# Designing a minibinder against a NusG family protein from Brevibacillus

The target is a transcription termination/antitermination NusG family protein from Brevibacillus, and the sequence shown may be only one domain of it. Every structure and every outcome below is computed; no measured affinity stands behind any of them.

Target sequence: MYVKNFLKGIITLKWYALYVRSGGEEIVKDHLNYHFDKQTLYALIPKRKVPEKKNGVIFHNIKILSPGYVLIKTDMTSSIFYKIKEIPNLYKFVNIGPI

Starting binder, an 82-residue minibinder: ELQALFDEVMEDYEEELAYQQENAPESYEEARQLKALYIILYALVAQEEFNEQNGEPPFSEETIQELRQRHEEVRRRRRERQ

Computed backbone of the complex, before any changes:
Amino acid sequence: MYVKNFLKGIITLKWYALYVRSGGEEIVKDHLNYHFDKQTLYALIPKRKVPEKKNGVIFHNIKILSPGYVLIKTDMTSSIFYKIKEIPNLYKFVNIGPI
Amino acid sequence: ELQALFDEVMEDYEEELAYQQENAPESYEEARQLKALYIILYALVAQEEFNEQNGEPPFSEETIQELRQRHEEVRRRRRERQ
Repeated sequence: MYVKNFLKGIITLKWYALYVRSGGEEIVKDHLNYHFDKQTLYALIPKRKVPEKKNGVIFHNIKILSPGYVLIKTDMTSSIFYKIKEIPNLYKFVNIGPI
Repeated sequence: ELQALFDEVMEDYEEELAYQQENAPESYEEARQLKALYIILYALVAQEEFNEQNGEPPFSEETIQELRQRHEEVRRRRRERQ
């Protein structure tokens, strides 16, 4: 199967959003990384820096931007799709199947 | 660029929600795709700002073009629906 194609065929890596249990984002990401190498599927939990003031000191915390979502970039196949569906704490694919 | 695409998708998604409410169409495919694009772009725009603050490069042109092509397909379907 194609992982990358430079000449005549294109493997189309697409972004998908997974709706997951809030607080379970790291668990879902860990399962994804266990089952797939990064060349097959890349997983991202979106983050942002949030300035916070504590005892008069300003520092920057890293926070999950979108609780309940994990993004993936992959060439979605039936095999990948069904393996992902088995992951605990995952509710659904946002852009695949029924809403 | 991702921010401009996100703004376009956000506006289209709001319009599609109003269309769904008013017309109750049988298909939700356009709304589903716009919702997905909205969620993805919201996250990627913010992550690109985070990456920039940490000296990381912006997302590739392939990512931008993939998402733009998906958005244009949704726009095409919405035009044909009329």

## Helix 2 against the target's strands

Problem: The first trial makes two mutations in the binder, Ile39 to Leu and Phe59 to Leu. Ile39, on helix 2, rests against the target's Tyr69 and Val94. Phe59, in a loop, sits on the target's Trp15. Compare the double variant with the starting design, which is the first running best: which is predicted to bind the target more tightly?

Solution: The starting design does, by a plain margin in the prediction, and it stays the running best. The model settles on no reliable placement for the variant, so its new contacts can't be read. Leu59 has no aromatic ring to set against Trp15, which may be part of the cost, but the two mutations can't be separated.

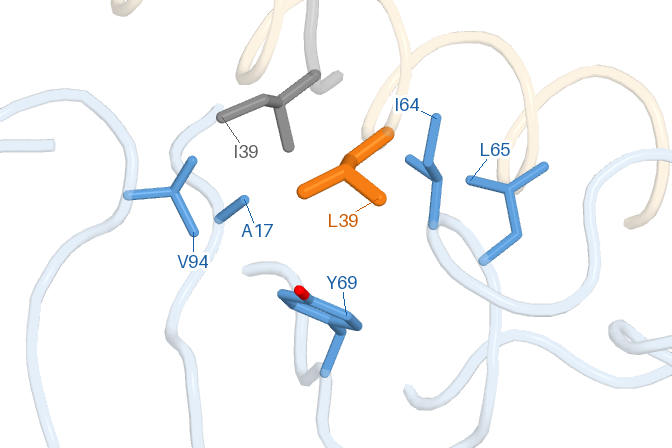
Ile39 to Leu, with the old side chain in gray, the new one in orange and the target's residues, including Tyr69 and Val94, in blue. Throughout, dashed lines are the polar contacts of just the one model drawn; only those that persist from model to model count as bonds in the text.

Problem: One helix turn's worth of surface also involves Ile40, which lies against the target's Trp15 and Tyr16. This trial makes a single mutation, Ile40 to Phe. Would the variant be expected to bind better or worse than the running best?

Solution: Much worse, according to the prediction, so Ile40 stays. No dependable pose emerges for Phe40. Phe is bulkier than Ile, and a likely reading is that the site has no room for the ring.

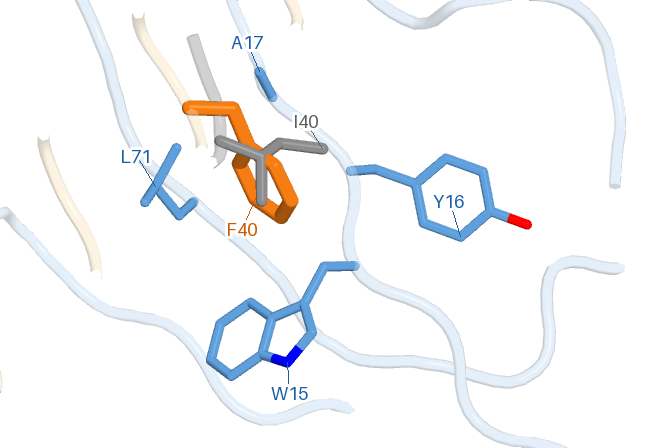
Ile40 to Phe, beside the target's Trp15, Tyr16, Ala17 and Leu71.

Problem: Farther along helix 2, the side chain of Gln47 hydrogen-bonds to the backbone of the target's Lys47 and also rests on its Leu44. Suppose the plan is to introduce Gln47 to Leu. What happens to predicted binding?

Solution: It drops sharply in the prediction, and the running best is unchanged. The variant has no trustworthy pose. Leu has a similar reach but can't hydrogen-bond through its side chain, so losing the link to Lys47 probably matters.

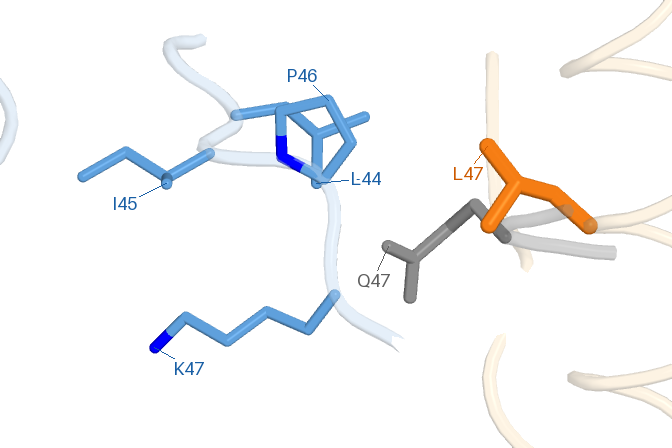
Gln47 to Leu, with the variant laid onto the earlier design's pose near the target's Leu44, Ile45, Pro46 and Lys47.

## The outer contacts: Ala36, Asn54 and Arg70

Problem: Three binder mutations arrive together: Tyr28 to Glu, Ala36 to Leu and Asn54 to Arg. Tyr28, in a loop, only brushes the target's Ile99. Ala36, on helix 2, sits against Asn95, and Asn54, on the same helix, hydrogen-bonds to Lys49. Is the triple variant a weaker or stronger predicted partner for the target?

Solution: Far weaker, it appears from the prediction, and none of the three is kept. The modelled complex is too uncertain to show new contacts. Arg54 would bring a positive charge towards the target's Lys49, a plausible source of repulsion, though the trial can't say which mutation does the damage.

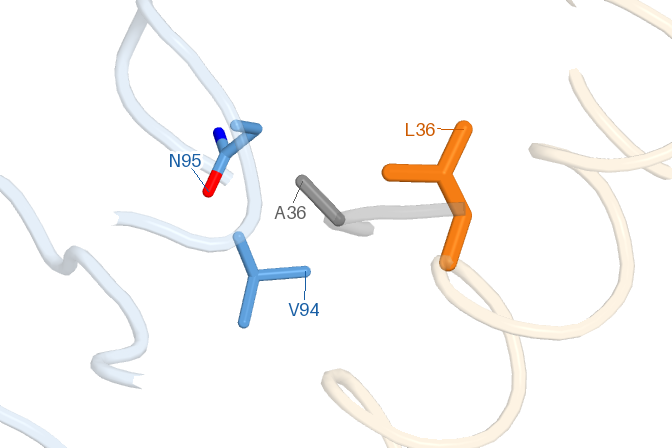
Ala36 to Leu, near the target's Val94 and Asn95.

Problem: This trial pairs Asn54 to Trp with Arg70 to Tyr. Asn54 again supplies the hydrogen bond to the target's Lys49. Arg70, on helix 3, hydrogen-bonds through its side chain to the backbone of the target's Trp15. Which is predicted to bind more tightly, the double variant or the running best?

Solution: The running best, by a wide predicted margin. Again there is no reliable pose to read. Trp54 gives up the amide that reached Lys49, which may contribute, but the share owed to Tyr70 is unknown.

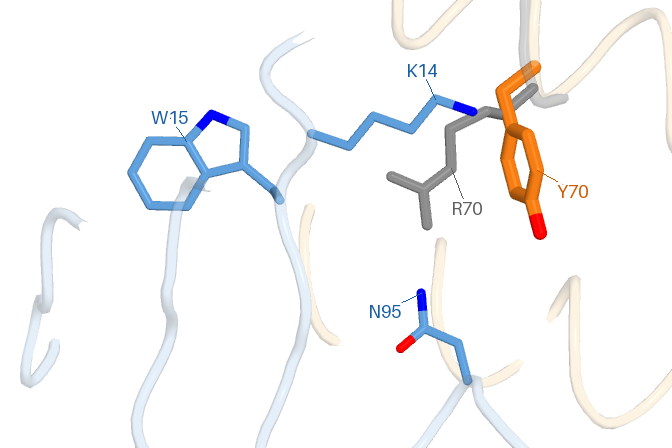
Arg70 to Tyr, with the variant laid onto the earlier design's pose beside the target's Lys14, Trp15 and Asn95.

## Helix 2 around Pro46 and Leu65

Problem: Three more mutations on helix 2 come as a set: Glu29 to Arg, Ala46 to Gly and Gln53 to Lys. Glu29 has no steady contact with the target, Ala46 rests on Leu65, and Gln53 just grazes Lys49. Would this variant be expected to bind better or worse than the running best?

Solution: Much better, the prediction says, and all three mutations carry forward in a new running best. The contacts don't explain it. Arg29 still has no steady partner, Gly46 only skims the target's Lys47 and Leu65, and Lys53 touches Lys49 as lightly as Gln53 did. The credit belongs to the set.

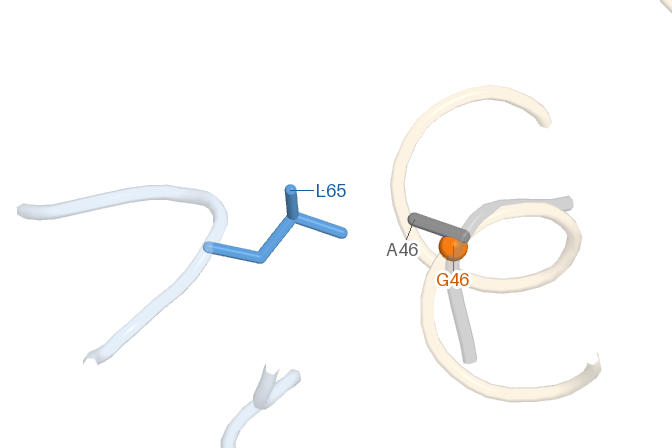
Ala46 to Gly, facing the target's Leu65.

Problem: Ala43 sits mid-helix 2, against the target's Pro46 and Leu71. The plan is one mutation, Ala43 to Leu. What happens to predicted binding?

Solution: It rises by a large predicted step, and Leu43 joins the running best. The new side chain keeps Pro46 and Leu71 and adds Leu65 and Tyr69. Lys53 now lies along the target's Lys49, while Tyr42 lets go of Leu65. The added hydrophobic contact may help, although this swap alone doesn't show that size is what the position needs.

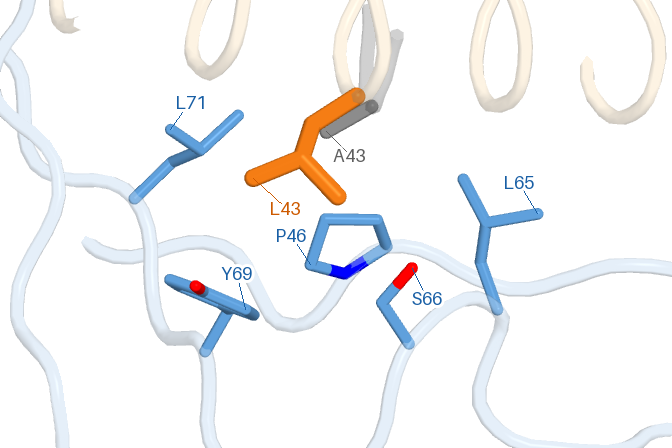
Ala43 to Leu, among the target's Pro46, Leu65, Ser66, Tyr69 and Leu71.

## Val94, Asn95 and the Trp15 patch

Problem: The next variant carries Ala36 to Arg, Lys53 to Ala and Leu67 to Phe. On helix 2, Ala36 rests on the target's Val94 and Asn95, and Lys53 on its Lys49. Leu67, on helix 3, grazes Trp15. Is the variant a weaker or stronger predicted partner?

Solution: Weaker, plainly so in the prediction, and the running best stands. Phe67 does settle onto Trp15, but Arg36 merely skims the stretch from Val94 to Pro98, and Ala53 hardly meets Lys49. Ile39, Ile40 and Tyr42 pick up Val94, Ala17 and Leu65, while Leu43 loses Leu65. Arg70 also loses its hydrogen bond to the backbone of Trp15, one plausible cost among several.

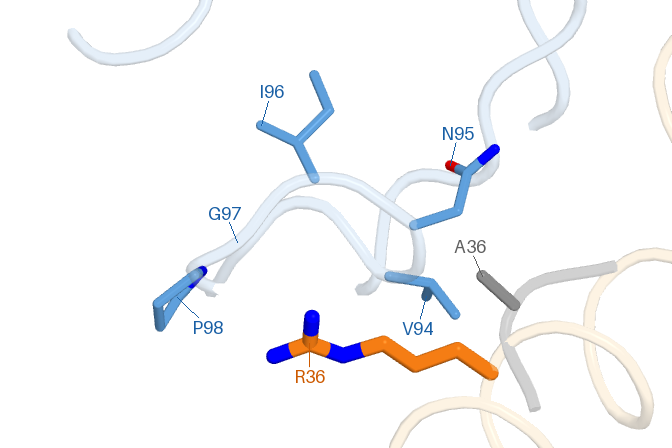
Ala36 to Arg, along the target's Val94, Asn95, Ile96, Gly97 and Pro98.

Problem: Two mutations are made here, Ala36 to Met on helix 2 and Arg70 to Glu on helix 3. Ala36 touches the target's Val94 and Asn95; Arg70 holds the backbone of Trp15. Compare the variant with the running best: which is predicted to bind more tightly?

Solution: The running best, and the predicted gap is large. Met36 lies on Asn95 and Ile96, but Glu70 only brushes the target's Lys14, despite the opposite charges. Thr63 swaps its hydrogen bond to Trp15 for one to Lys73, Glu66 leaves Lys14, and Leu43 leaves Leu65. The loss of hydrogen bonds at Trp15 is a likely factor, with the two mutations still entangled.

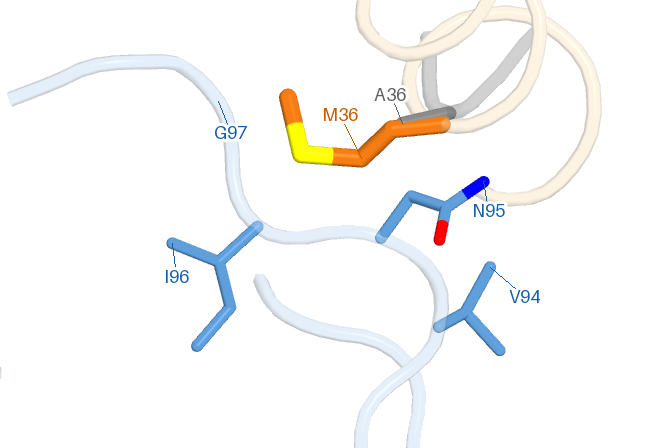
Ala36 to Met, near the target's Val94, Asn95, Ile96 and Gly97.

## Position 43 and its neighbors, with Glu66

Problem: Leu43 now covers the target's Pro46, Leu65, Tyr69 and Leu71. This trial removes its side chain entirely with Leu43 to Gly. Would the variant be expected to bind better or worse than the running best?

Solution: Neither; the prediction puts them about level, and Leu43 is retained. Gly43 only skims Pro46, Leu65, Ser66 and Leu71. Tyr42 regains the target's Leu65, while Lys53 loses Lys49. The contacts don't fully explain the tie, but it suggests that a large side chain isn't essential here.

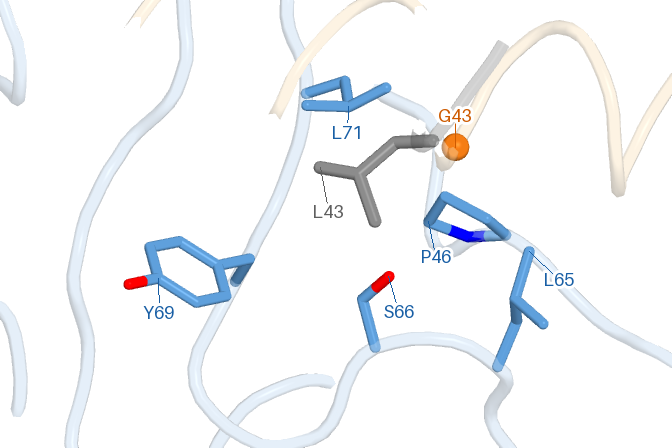
Leu43 to Gly, beside the target's Pro46, Leu65, Ser66, Tyr69 and Leu71.

Problem: The next plan combines Gly46 to Leu, Asn54 to Asp and Glu66 to Ala. Gly46 lightly touches the target's Lys47 and Leu65, and Asn54 hydrogen-bonds to Lys49. Glu66, on helix 3, rests on Lys14 and hydrogen-bonds to the backbone of Trp15. What happens to predicted binding?

Solution: It falls a long way in the prediction, and none of the three is adopted. No dependable pose is available. Ala66 can't replace the side-chain hydrogen bond to Trp15, which may hurt, but the other two mutations could be just as responsible.

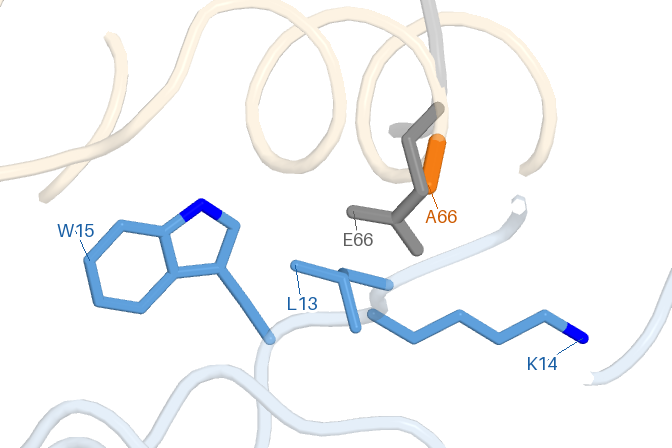
Glu66 to Ala, with the variant laid onto the earlier design's pose by the target's Leu13, Lys14 and Trp15.

Problem: Glu66 is tested by itself in this trial, with Glu66 to Gln. The old side chain rests on the target's Lys14 and hydrogen-bonds to the backbone of Trp15. Is the variant a weaker or stronger predicted partner?

Solution: Apparently neither; the two are predicted to be about equal, so Glu66 remains. Gln66 still rests on Lys14 and hydrogen-bonds to the backbone of both Leu13 and Trp15. The likely reason is that Gln loses the charge but keeps the ability to hydrogen-bond.

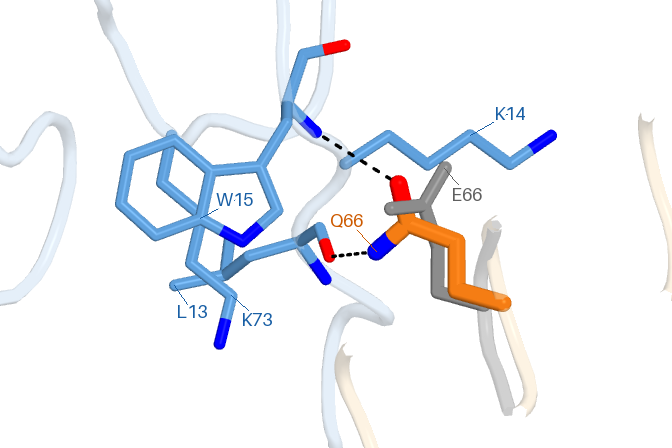
Glu66 to Gln, near the target's Leu13, Lys14, Trp15 and Lys73.

Problem: Three helix 2 positions change at once: Ala36 to Glu, Ile40 to Val and Leu43 to Ile. Ala36 meets the target's Val94 and Asn95, Ile40 its Trp15 and Tyr16, and Leu43 its Pro46, Leu65, Tyr69 and Leu71. Which is predicted to bind more tightly, this variant or the running best?

Solution: The running best, by a large predicted margin. The variant's placement is too unsure to yield contacts. Val40 is smaller than Ile and may fill less of the space by Trp15, but this is one possibility among three mutations.

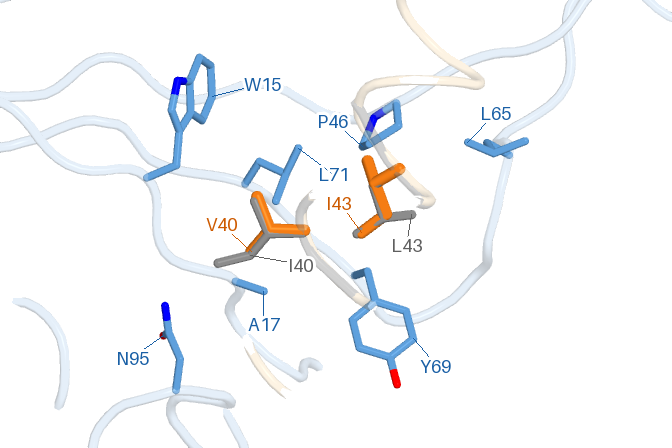
Leu43 to Ile and Ile40 to Val, with the variant laid onto the earlier design's pose among target residues including Trp15, Leu65, Tyr69 and Leu71.

## From Trp15 back along helix 2

Problem: Two binder residues near the target's Trp15 change together, Phe59 to Lys in the loop and Leu67 to Tyr on helix 3. Phe59 sits firmly on Trp15, while Leu67 touches it lightly. Would the double variant be expected to bind better or worse than the running best?

Solution: Much worse in the prediction, so both original residues stay. There is no reliable pose. Lys59 replaces a hydrophobic ring with a flexible charged chain, a plausible loss beside Trp15, though Tyr67 may share the blame.

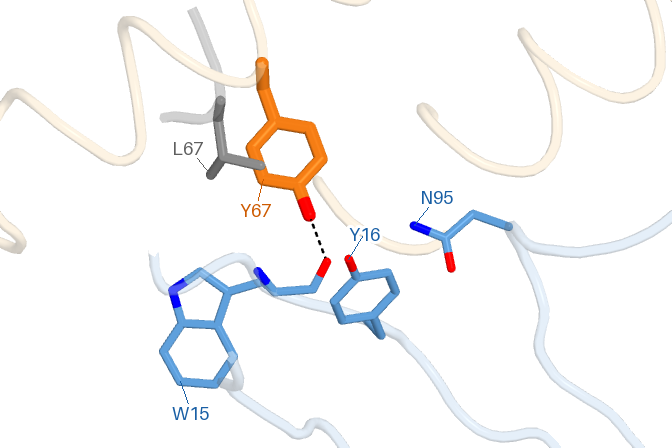
Leu67 to Tyr, near the target's Trp15, Tyr16 and Asn95.

Problem: The plan here is Leu43 to Phe, Leu44 to Met and Lys53 to Met, all on helix 2. Leu43 covers the target's Pro46, Leu65, Tyr69 and Leu71; Leu44 rests on Trp15 and Leu71; Lys53 lies along Lys49. What happens to predicted binding?

Solution: It decreases greatly in the prediction, and the running best holds. The new contacts can't be trusted enough to describe. Phe43 is larger than Leu and may crowd the surface, but the trial doesn't isolate it.

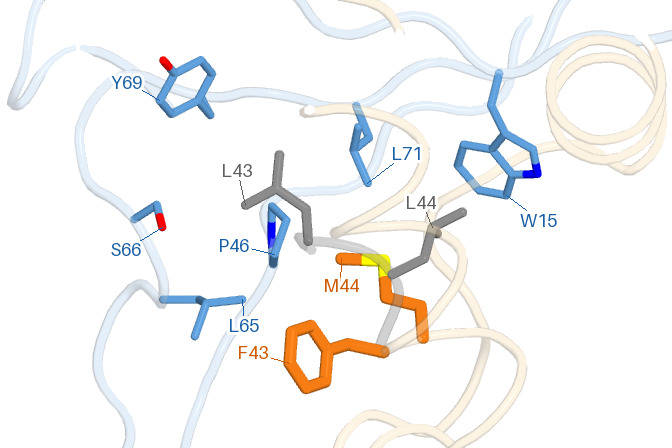
Leu43 to Phe and Leu44 to Met, with the variant laid onto the earlier design's pose near the target's Trp15, Pro46, Leu65, Ser66, Tyr69 and Leu71.

Problem: Position 43 is now changed alone, Leu43 to Val. The Leu covers the target's Pro46, Leu65, Tyr69 and Leu71, and Val is a smaller hydrophobic residue. Is the variant a weaker or stronger predicted partner?

Solution: Far weaker, the prediction suggests, and Leu43 stays. The model offers no firm pose. Size alone is a poor explanation, since the smaller Gly was level with Leu. Val branches right beside the backbone, as neither Leu nor Gly does, and that shape may suit the site badly.

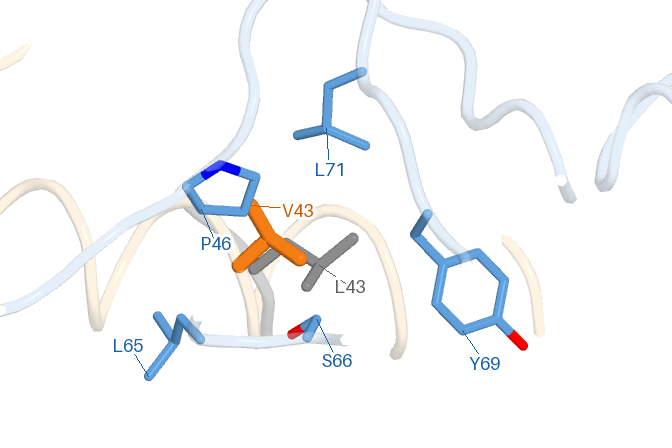
Leu43 to Val, facing the target's Pro46, Leu65, Ser66, Tyr69 and Leu71.

Problem: Ala36 to Ile, Ile39 to Trp and Phe50 to Gln are made together on helix 2. Ala36 rests on the target's Val94 and Asn95, Ile39 on Tyr69, and Phe50 on Lys47, Arg48, Lys49 and Ile62. Which is predicted to bind more tightly, the triple variant or the running best?

Solution: The running best, with a wide gap in the prediction. No placement is reliable enough to interpret. Gln50 is polar where a hydrophobic ring met Ile62, a likely weakness, but the two bulky replacements may also contribute.

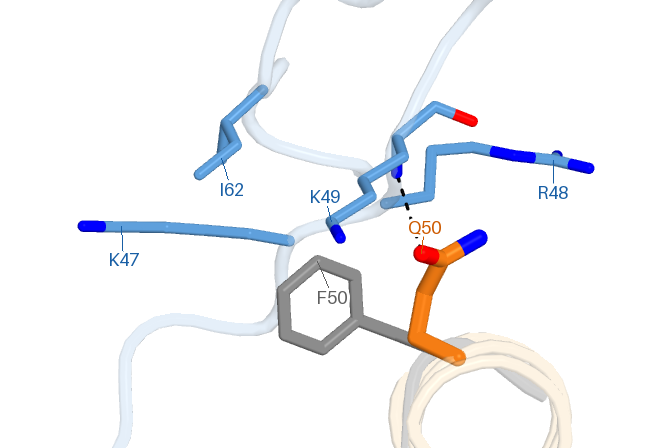
Phe50 to Gln, by the target's Lys47, Arg48, Lys49 and Ile62.

## Helix 2 and helix 3 together

Problem: This trial joins Leu43 to Gly with Arg70 to Gln. Leu43 covers Pro46, Leu65, Tyr69 and Leu71 of the target, and Arg70 hydrogen-bonds to the backbone of Trp15. Would the pair be expected to bind better or worse than the running best?

Solution: Better, by a plain step in the prediction, and both mutations carry forward. Gly43 skims Pro46, Leu65 and Leu71. Gln70 keeps the hydrogen bond to Trp15 and also rests on Lys14 and Trp15. Elsewhere, Arg32 reaches Ile96, Gln33 hydrogen-bonds to the backbone of Asn95, and Lys35 meets Val94, while Lys53, Phe59 and Thr63 lose contacts. Since Gly43 alone was level, the gain points to Gln70 or to the pairing. Gln may suit the site because it hydrogen-bonds without placing a positive charge near Lys14.

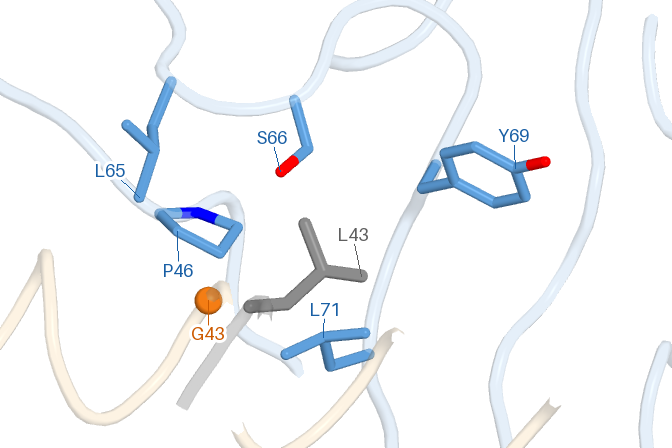
Leu43 to Gly, near the target's Pro46, Leu65, Ser66, Tyr69 and Leu71.

Problem: From that new running best, a single mutation turns Gln70 to Ile. Gln70 rests on the target's Lys14 and Trp15 and hydrogen-bonds to the backbone of Trp15. What happens to predicted binding?

Solution: It decreases plainly in the prediction, so Gln70 stays. Ile70 leans on the target's Ile99 instead. Thr63 gains a hydrogen bond to Lys73 and Glu66 rests on Lys14, but the new contacts of Arg32, Gln33 and Lys35 disappear. Ile's side chain can't hydrogen-bond to Trp15, which probably explains part of the loss.

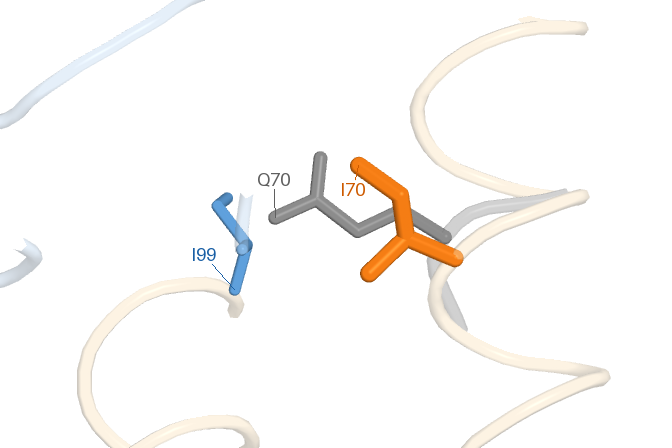
Gln70 to Ile, with the old binder laid onto the new pose, near the target's Ile99.

## The design that comes out ahead

The overall best is the variant with Gly43 and Gln70, built on Arg29, Gly46 and Lys53. It is predicted to bind far better than the starting design.

Final binder: ELQALFDEVMEDYEEELAYQQENAPESYREARQLKALYIILYGLVGQEEFNEKNGEPPFSEETIQELRQQHEEVRRRRRERQ

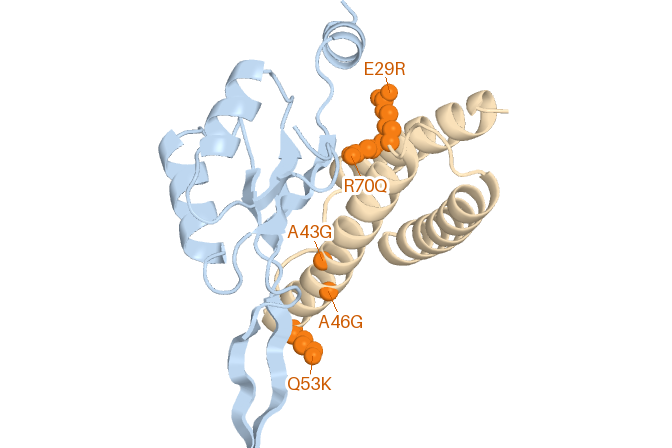
The whole final complex, with the target in pale blue, the binder in pale orange and the side chains that differ from the start as orange spheres.

## What this target wants from a binder

The predictions favor a helix 2 that lays compact hydrophobic residues over the target's strands. Ile40 meets Trp15, Tyr16 and Leu71; Phe alone is predicted to be much worse there, and Val fares badly in company. Ile39 and Leu44 are best left alone, although their replacements were tried only in combinations. Position 43 accepts Leu or Gly about equally, while Val is strongly disfavored and Ile and Phe appear only in losing sets.

Polar side chains matter at the edges. Gln47 should keep its hydrogen bond to the backbone of Lys47, as the Leu trial shows on its own. Asn54, bonded to Lys49, and Phe50, over Ile62 and its basic neighbors, also look worth keeping, with less certainty. At position 36, small Ala is the cautious choice: every larger residue tried there came in a losing combination.

On helix 3, the predictions favor a neutral, hydrogen-bonding Gln at position 70, beside Lys14 and Trp15; Ile is worse there. Position 66 took Glu or Gln equally well in an earlier background, and in the final model Glu66 forms a salt bridge with the target's Lys73, as Glu73 does with Lys14. What to avoid, then, is extra bulk at position 40, Val at position 43, and greasy side chains where the target's backbone offers a hydrogen bond.